A proline lodged in a helix, among small hydrophobic side chains and glutamates, was the most distinctive residue of the site. The target was a CFEM domain-containing protein from Sordariaceae, possibly just one domain of it, and the binder was a nanobody.

Target sequence: MKSLLTLLTLAAGLVAAQDLSEIPACAQPCIVDAVSSATTCSLSDYKCWCTAENEPAIVQAGTACVVANCGTDVAVNEVLPAVETFCEEVNAS

Starting nanobody: EVQLVESGGGLVQPGGSLRLSCAASGFSFRFFNMYWVRQAPGKGLEWVSEISAFDGETKYADSVEGRFTISRDNAKNTLYLQMNSLRPEDTAVYYCAKILLPFGGLDGGNFSRGQGTLVTVSS

Here is the predicted structure of the unmutated complex.
């Protein structure tokens, strides 16, 4: 969105922007920390997060934090499905 | 709702084979370590086998190693147990089980399990 917009709308970037907003807010810091600790991905590279190798590693690394911040029920029934949906969308784009 | 439905049990002679299936629904199957446990008549639950969600690593109780093979199909949300060289001691109700938290995040030993499938090994 920023300085690059002079070129051209970069409409694809504006339209295809992904973020963590679909994931419950209590889990979002846990996921960011898990990416940093369990992978070599940059924090802006969602395709890297959602590879077959990295997604499970992130889930494994982040579960204790998500449970502490969100509670077990939310972690299993809301956060985990939301992560799956997030990565499905990332991998489809 | 978490559902685990075991099938494939039956009567088999010693030395025979059976393949058990467990259909899973209501949770993100691919992130959970999965287990087979069994209960022989009049006895408590015995851990039989485990398969890791992380890397697919398998583990077995000494009594079944080399004869049983656990596997999973994440695309079909299904867990399997191939049982070969069956013995009368393998007679039990077999349950598939999932741990409460993703991967090895066990919380107080809590498991969800299905209704079980009966395996009888007898001449």
């Amino acid at each position: 969105m920023k300085s690059l917009l002079t070129l051209l709308t970069l409409a694809a970037g504006l339209v295809a922007a992904q973020d963590l907003s679909e994931i419950p807010a209590c889990a979002q810091p846990c996921i960011v920390d898990a990416v940093s600790s369990a992978t070599t991905c940059s924090l802006s590279d969602y395709k890297c997060w959602c590879t077959a190798e990295n997604e499970p590693a992130i889930v494994q690394a982040g579960t204790a934090c998500v449970v502490a911040n969100c509670g077990t029920d939310v972690a299993v029934n809301e956060v985990l499905p939301a992560v799956e949906t997030f990565c499905e969308e990332v991998n489809a784009s | 709702e978490v559902q685990l439905v075991e099938s494939g049990g039956g009567l088999v002679q010693p030395g025979g084979s059976l393949r058990l299936s467990c259909a899973a629904s209501g949770f993100s199957f691919r992130f959970f370590n999965m287990y087979w446990v069994r209960q022989a008549p009049g006895k408590g639950l015995e851990w039989v086998s485990e398969i890791s969600a992380f890397d697919g690593e398998t583990k077995y109780a000494d009594s079944v190693e080399g004869r049983f093979t656990i596997s999973r199909d994440n695309a079909k949300n299904t867990l399997y147990l191939q049982m070969n060289s069956l013995r009368p001691e393998d007679t039990a109700v077999y349950y598939c089980a999932k741990i409460l938290l993703p991967f090895g995040g066990l919380d107080g030993g809590n498991f969800s399990r299905g209704q079980g499938t009966l395996v009888t090994v007898s001449s």

All structures and binding effects were computed from models, and none was measured. Numbering runs sequentially along each chain, without an antibody scheme, and residues are the binder's unless assigned to the target. Each round made swaps in the parent, the best design up to that point.

Round 1 tried S28T+F103D, and predicted binding went down. The swaps added a methyl group in CDR1, the first binding loop, and replaced an aromatic ring with an acid in CDR3. Neither the start nor the variant could be placed reliably on the target, so no contact explained the decline. The start remained the parent.

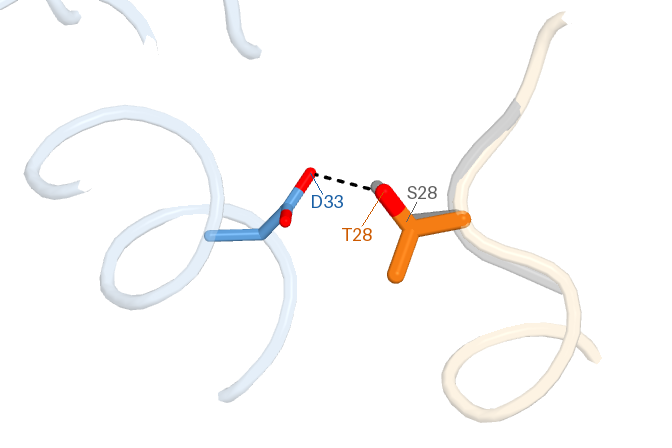
S28T is shown with target D33, with the old side chain in gray, the new one in orange and the target residue in blue. Dashes in these pictures mark polar contacts in a single prediction; the description keeps to bonds found in a majority of the models.

In round 2, I99S+L100E made the modelled binder far stickier. A credible pose appeared where there had been none. Within CDR3, E100 rested against target T72, while S99 had no lasting partner. Replacing two greasy side chains with polar ones may have changed how the loop sat, though neither swap could be credited alone. This design became the parent.

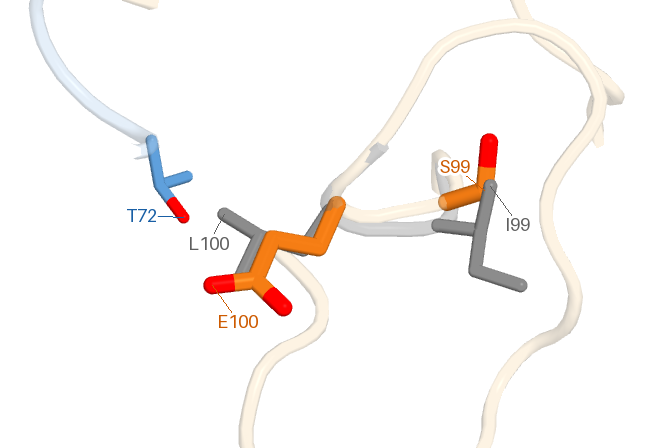
I99S+L100E is shown with target T72.

The prediction for round 3, F31I+F32Y+F54H+E100G, was much worse. In the parent, F31 of CDR1 lay across target E55, P56, V59, L80 and E84, and F32 also touched that leucine. F54 of CDR2 covered target P56, A57 and Q60. The variant altered all these rings, removed the side chain that met target T72, and had no dependable pose. Lost packing was a plausible cause.

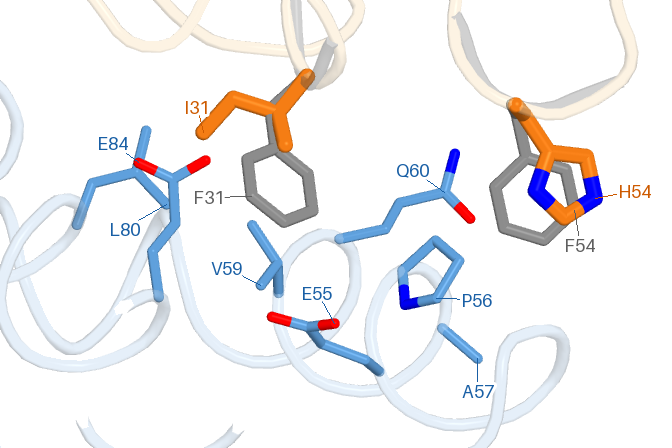
F31I+F54H is shown with target E55, P56, V59, Q60 and L80.

Round 4 brought F31L+F32Y+P102F+F103G, and expected binding fell steeply. In CDR3, P102 had sat against target V59 and T63, and F103 against target P56, V59 and Q60. The variant could not be placed with confidence. Proline restricts a backbone and glycine frees it, so the loop may have loosened just as CDR1 lost a ring.

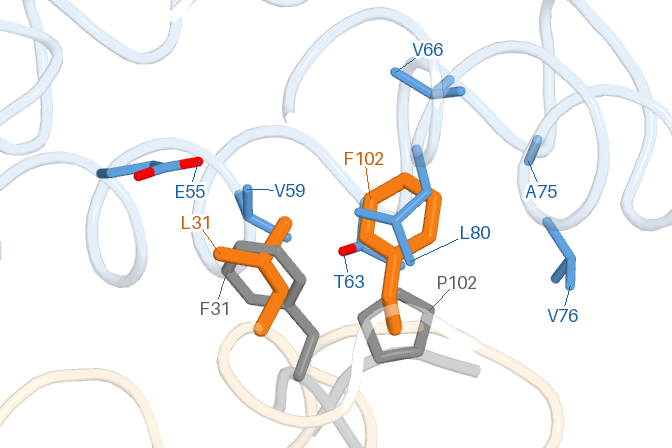
F31L+P102F is shown with target E55, V59, T63 and L80.

In round 5, R30K+F32L+F54M+P102S left the binder far less sticky in the model. R30 in CDR1 had formed salt bridges with target E55 and E84. Lysine kept the charge but lacked arginine's broad hydrogen-bonding head. With two rings and the proline also gone, the loss of a clear pose had no single culprit.

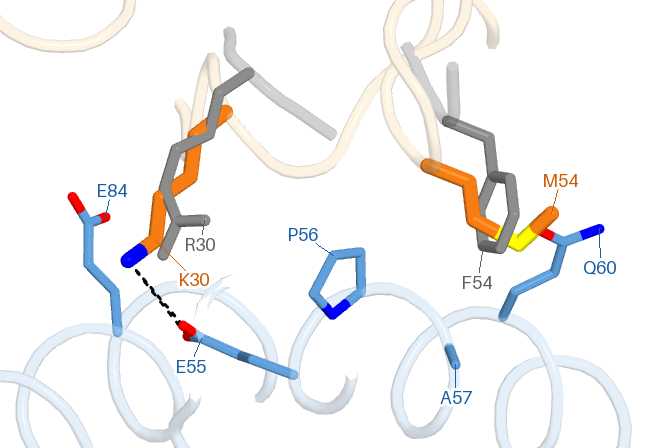
R30K+F54M is shown with target E55, P56, Q60 and E84.

For round 6, F54Y+P102F+G109D+N110Y, the computed verdict was far worse. G109 and N110 in CDR3 had made no stable contact, whereas F54 and P102 had both leaned on the same target helix. No trustworthy pose remained. Extra bulk against that helix was a possible cause, although residues outside an interface can also reshape a loop.

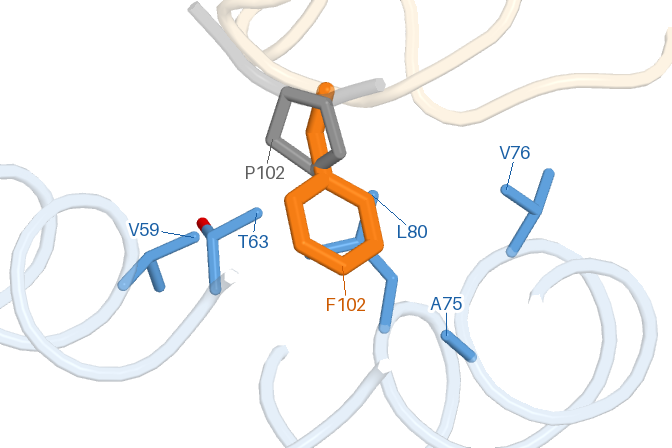
P102F is shown with target V59, T63, V76 and L80.

Round 7 paired P102S+F103V, and predicted binding dropped sharply. Both neighbours had touched target V59, and the variant had no settled placement. Serine gave up proline's stiffness and valine had less reach than phenylalanine, which perhaps left this nonpolar patch poorly covered.

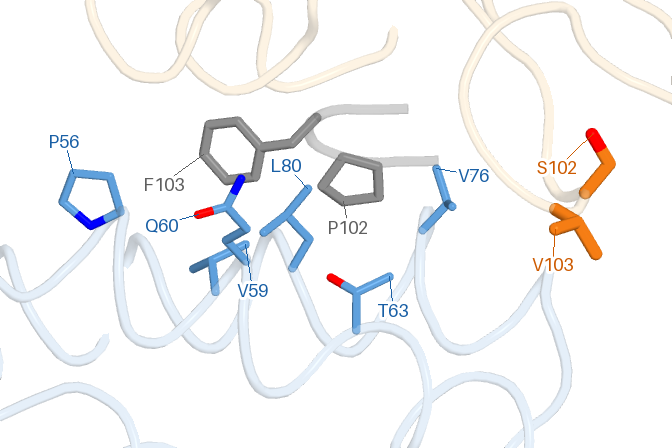
P102S+F103V is shown with target P56, V59, Q60 and T63.

In round 8, F54I+P102S greatly weakened the modelled grip. The contacts along the target helix from P56 to T63 gave way to an uncertain pose, even with F103 intact. Suspicion fell on the recurring loss of proline, but F54I could have contributed.

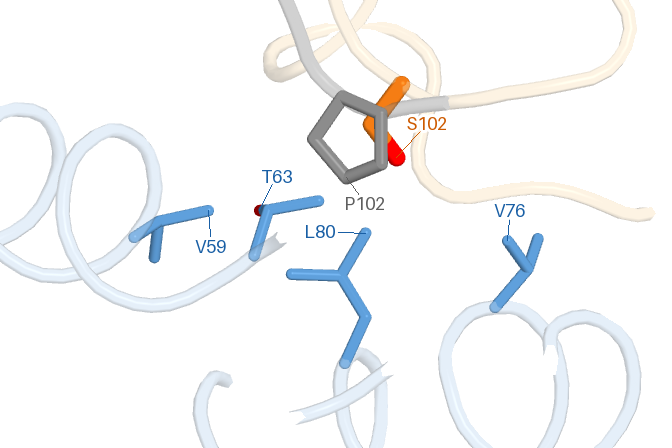
P102S is shown with target V59, T63, V76 and L80.

Round 9, F31K+P102T, came out much worse in prediction. Both original residues had pressed on target V59, and no reliable pose survived their replacement. A lysine might seem suited to target E55 and E84, but F31 also covered target V59 and L80, where burying a charge would probably be costly.

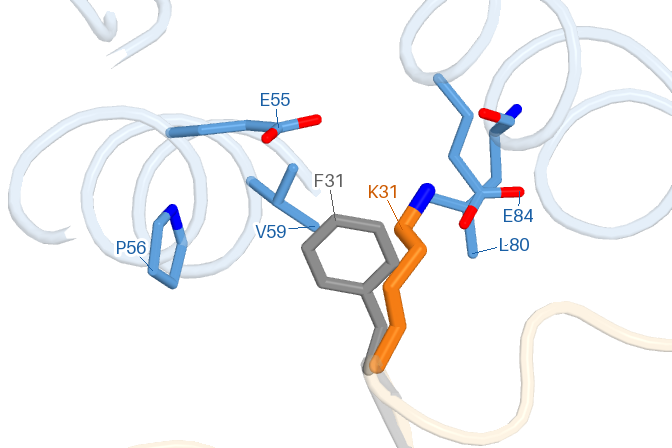
F31K is shown with target E55, V59, L80 and E84.

Round 10 introduced S28D+F31W, and computed binding went far down. S28 had touched target L80 and hydrogen-bonded to target E84, whereas D28 put a negative charge beside that glutamate. W31 kept the phenylalanine's partners and added a hydrogen bond to target E84. Elsewhere, R30 lost its salt bridge to target E55, F54 left target Q60, and P102 left target V59. Charge repulsion, the larger ring or both may have shifted the interface.

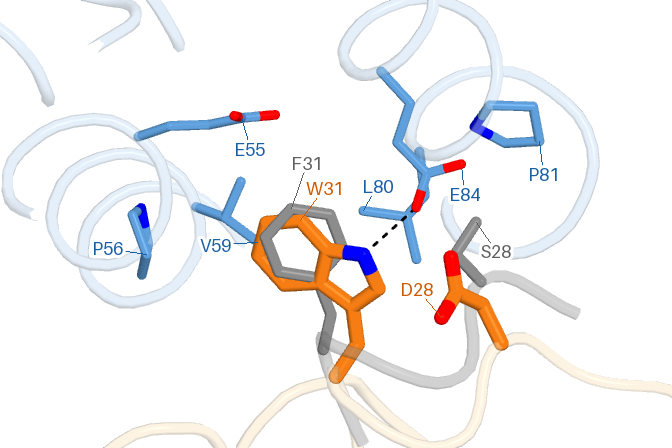
S28D+F31W is shown with target E55, V59, L80 and E84.

In round 11, R30H+P102F made the binder much less sticky by prediction. Histidine is shorter than arginine and mostly uncharged, so it was unlikely to preserve the bridges to target E55 and E84. Phenylalanine also needed more room than proline beside target V59 and T63. The model found no convincing placement.

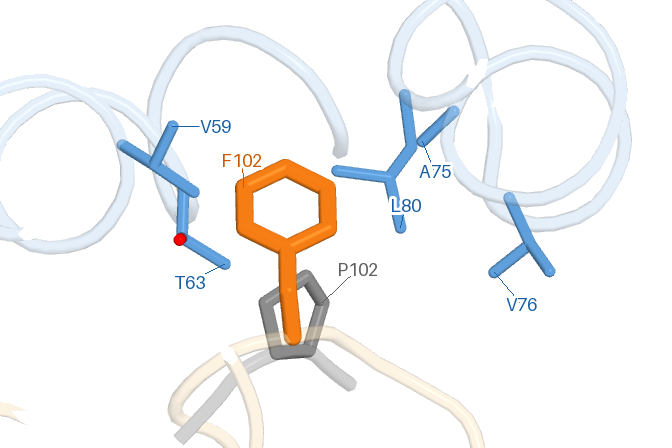
P102F is shown with target V59, T63, A75 and L80.

The forecast for round 12, S28W+E100H, was far worse. The small hydrogen-bonding partner of target E84 became a bulky ring system, and the residue against target T72 lost its negative charge. Crowding at position 28 was conceivable, but the pose was too uncertain to tell.

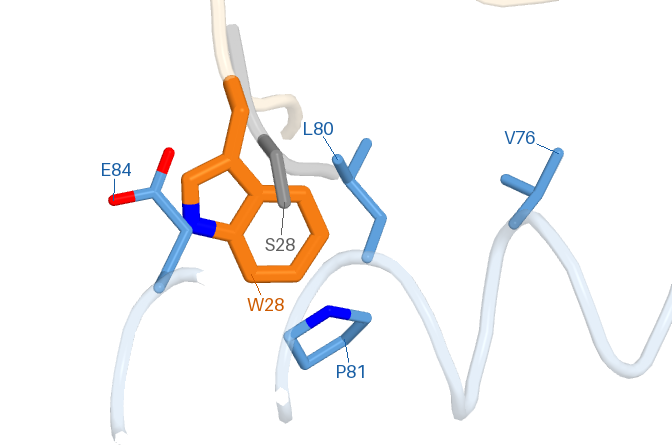
S28W is shown with target V76, L80, P81 and E84.

Round 13 tested F54W+P102T, and expected binding plunged. The ring that had covered target P56, A57 and Q60 grew, while the proline beside target V59 and T63 became polar and more flexible. As with every earlier replacement of P102, a well-defined pose was lost.

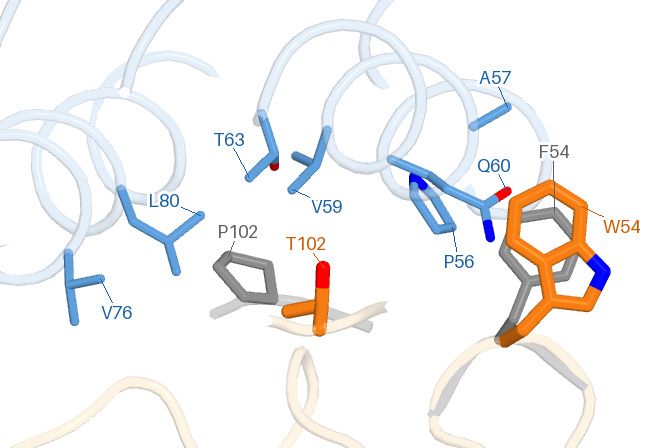
F54W+P102T is shown with target P56, V59, Q60 and T63.

In round 14, E57S+S99T+E100L+F111Y rendered the modelled binder less sticky. Position 57 in CDR2 and positions 99 and 111 in CDR3 had no persistent contacts before or after, and L100 met target T72 as E100 had. The contacts did not explain the decline, though they showed that a pose could exist without E100. The round 2 design was still the parent.

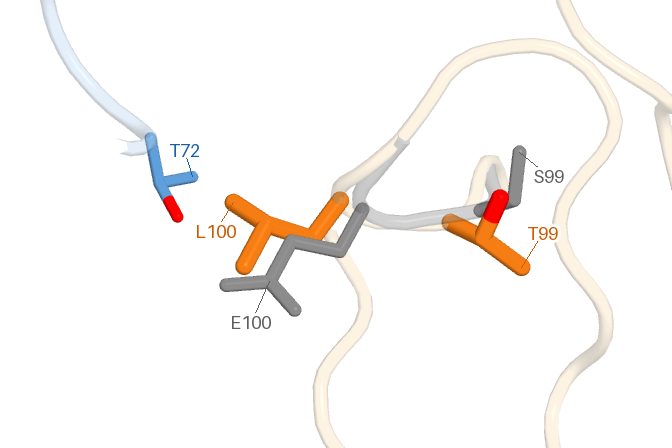
S99T+E100L is shown with target T72.

For round 15, S28T+F54S+S99T+F103D, the prediction was, in a word, better. T28 kept the hydrogen bond to target E84 and rested on that residue instead of target L80. S54 retained target A57 and Q60 but released target P56. D103 met target T63 in place of the ring's former partners, and T99 remained without a steady contact.

Around them, the backbones of F31 and P102 gained hydrogen bonds to target Q60, and A53 settled against it. R30 lost its bridge to target E84, and F31 its contact with target P56. Smaller side chains at 54 and 103 may have let the loops close around the glutamine, although no swap was isolated. S28T+F103D had been unfavorable in round 1, suggesting that context mattered. This design became the parent.

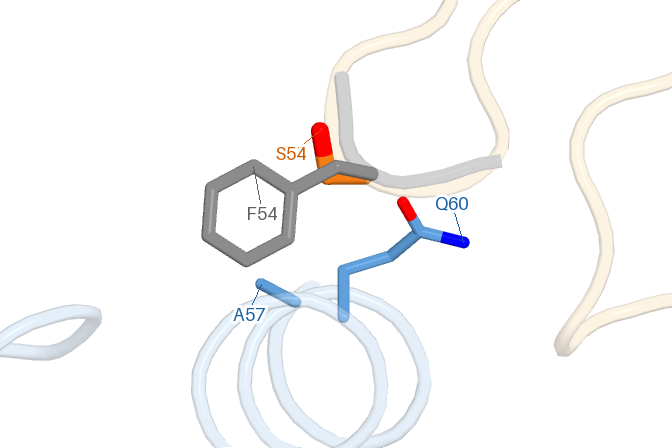
F54S is shown with target A57 and Q60.

Round 16 combined F31L+F32Y+N33I+S54Y, and predicted binding fell a long way. L31 touched target E55, P56 and V59 but lost target L80, E84 and the backbone bond to Q60. Y32 stayed on target L80, and I33, like N33, only grazed target Q60. Y54 added target P56 to its contacts, and D107 gained a hydrogen bond to target T72, yet the A53 contact and P102 bond to target Q60 vanished. A smaller residue at 31 and a larger one at 54 may have disturbed the fit around that glutamine.

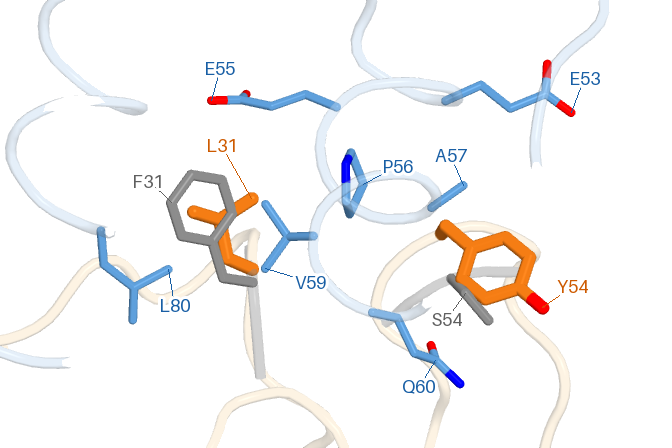
F31L+S54Y is shown with target E55, P56, V59, Q60 and L80.

In round 17, F32H+A53S+L101Y+D103E left the binder far less sticky in the model. F32 had rested on target L80, A53 on target Q60, L101 on target T63 and V67, and D103 on target T63. The replacements were more polar or larger and may have fitted these close contacts poorly, but there was no secure pose to inspect. The parent was kept.

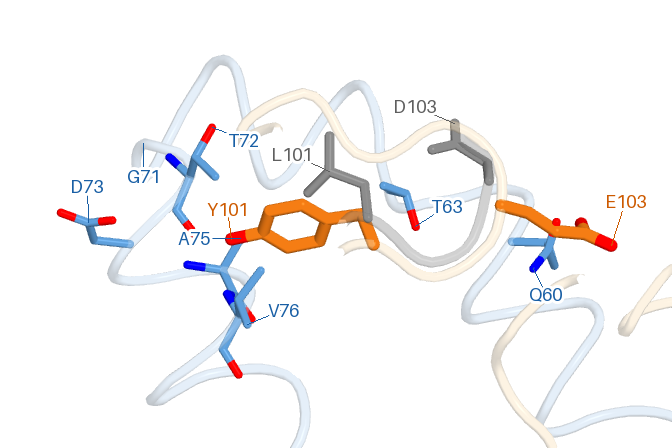
L101Y+D103E is shown with target Q60, T63, T72 and V76.

The best design overall came from round 15 and carried S28T+F54S+I99T+L100E+F103D relative to the start. It had a confidently modelled interface and was predicted to bind far better than the starting nanobody.

Final sequence: EVQLVESGGGLVQPGGSLRLSCAASGFTFRFFNMYWVRQAPGKGLEWVSEISASDGETKYADSVEGRFTISRDNAKNTLYLQMNSLRPEDTAVYYCAKTELPDGGLDGGNFSRGQGTLVTVSS

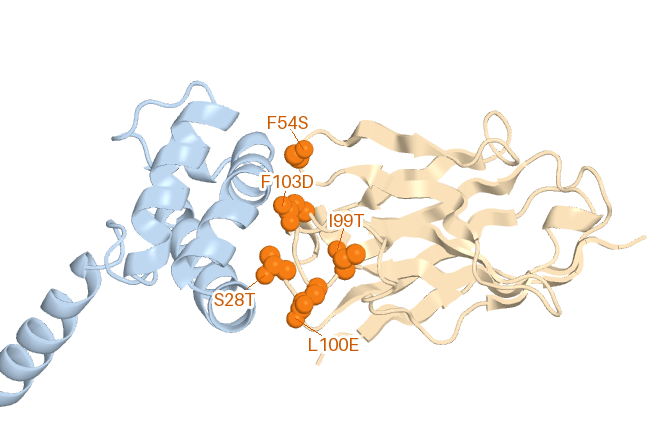
The final complex is shown with the target in pale blue, the binder in pale orange and the side chains that differ from the start as orange spheres.

The predictions favored nonpolar cover for the target's helices: phenylalanines at binder positions 31 and 32 over target L80, leucine at 101 against target T63 and V67, and proline at 102 against target V59 and L80. At the acidic edge, they favored a small hydroxyl side chain at 28 for target E84 and arginine at 30 for target E55. The best design also set E100 against target T72 and had compact polar residues at 54 and 103, with A53 and the backbones of F31 and P102 gathered around target Q60.

The predictions argued against an acid or a bulky ring at 28, and against replacing R30, F31, F32 or P102. Those swaps always came with others, so each warning was an inference from combinations, with the most repeated evidence pointing to keeping F31 and P102.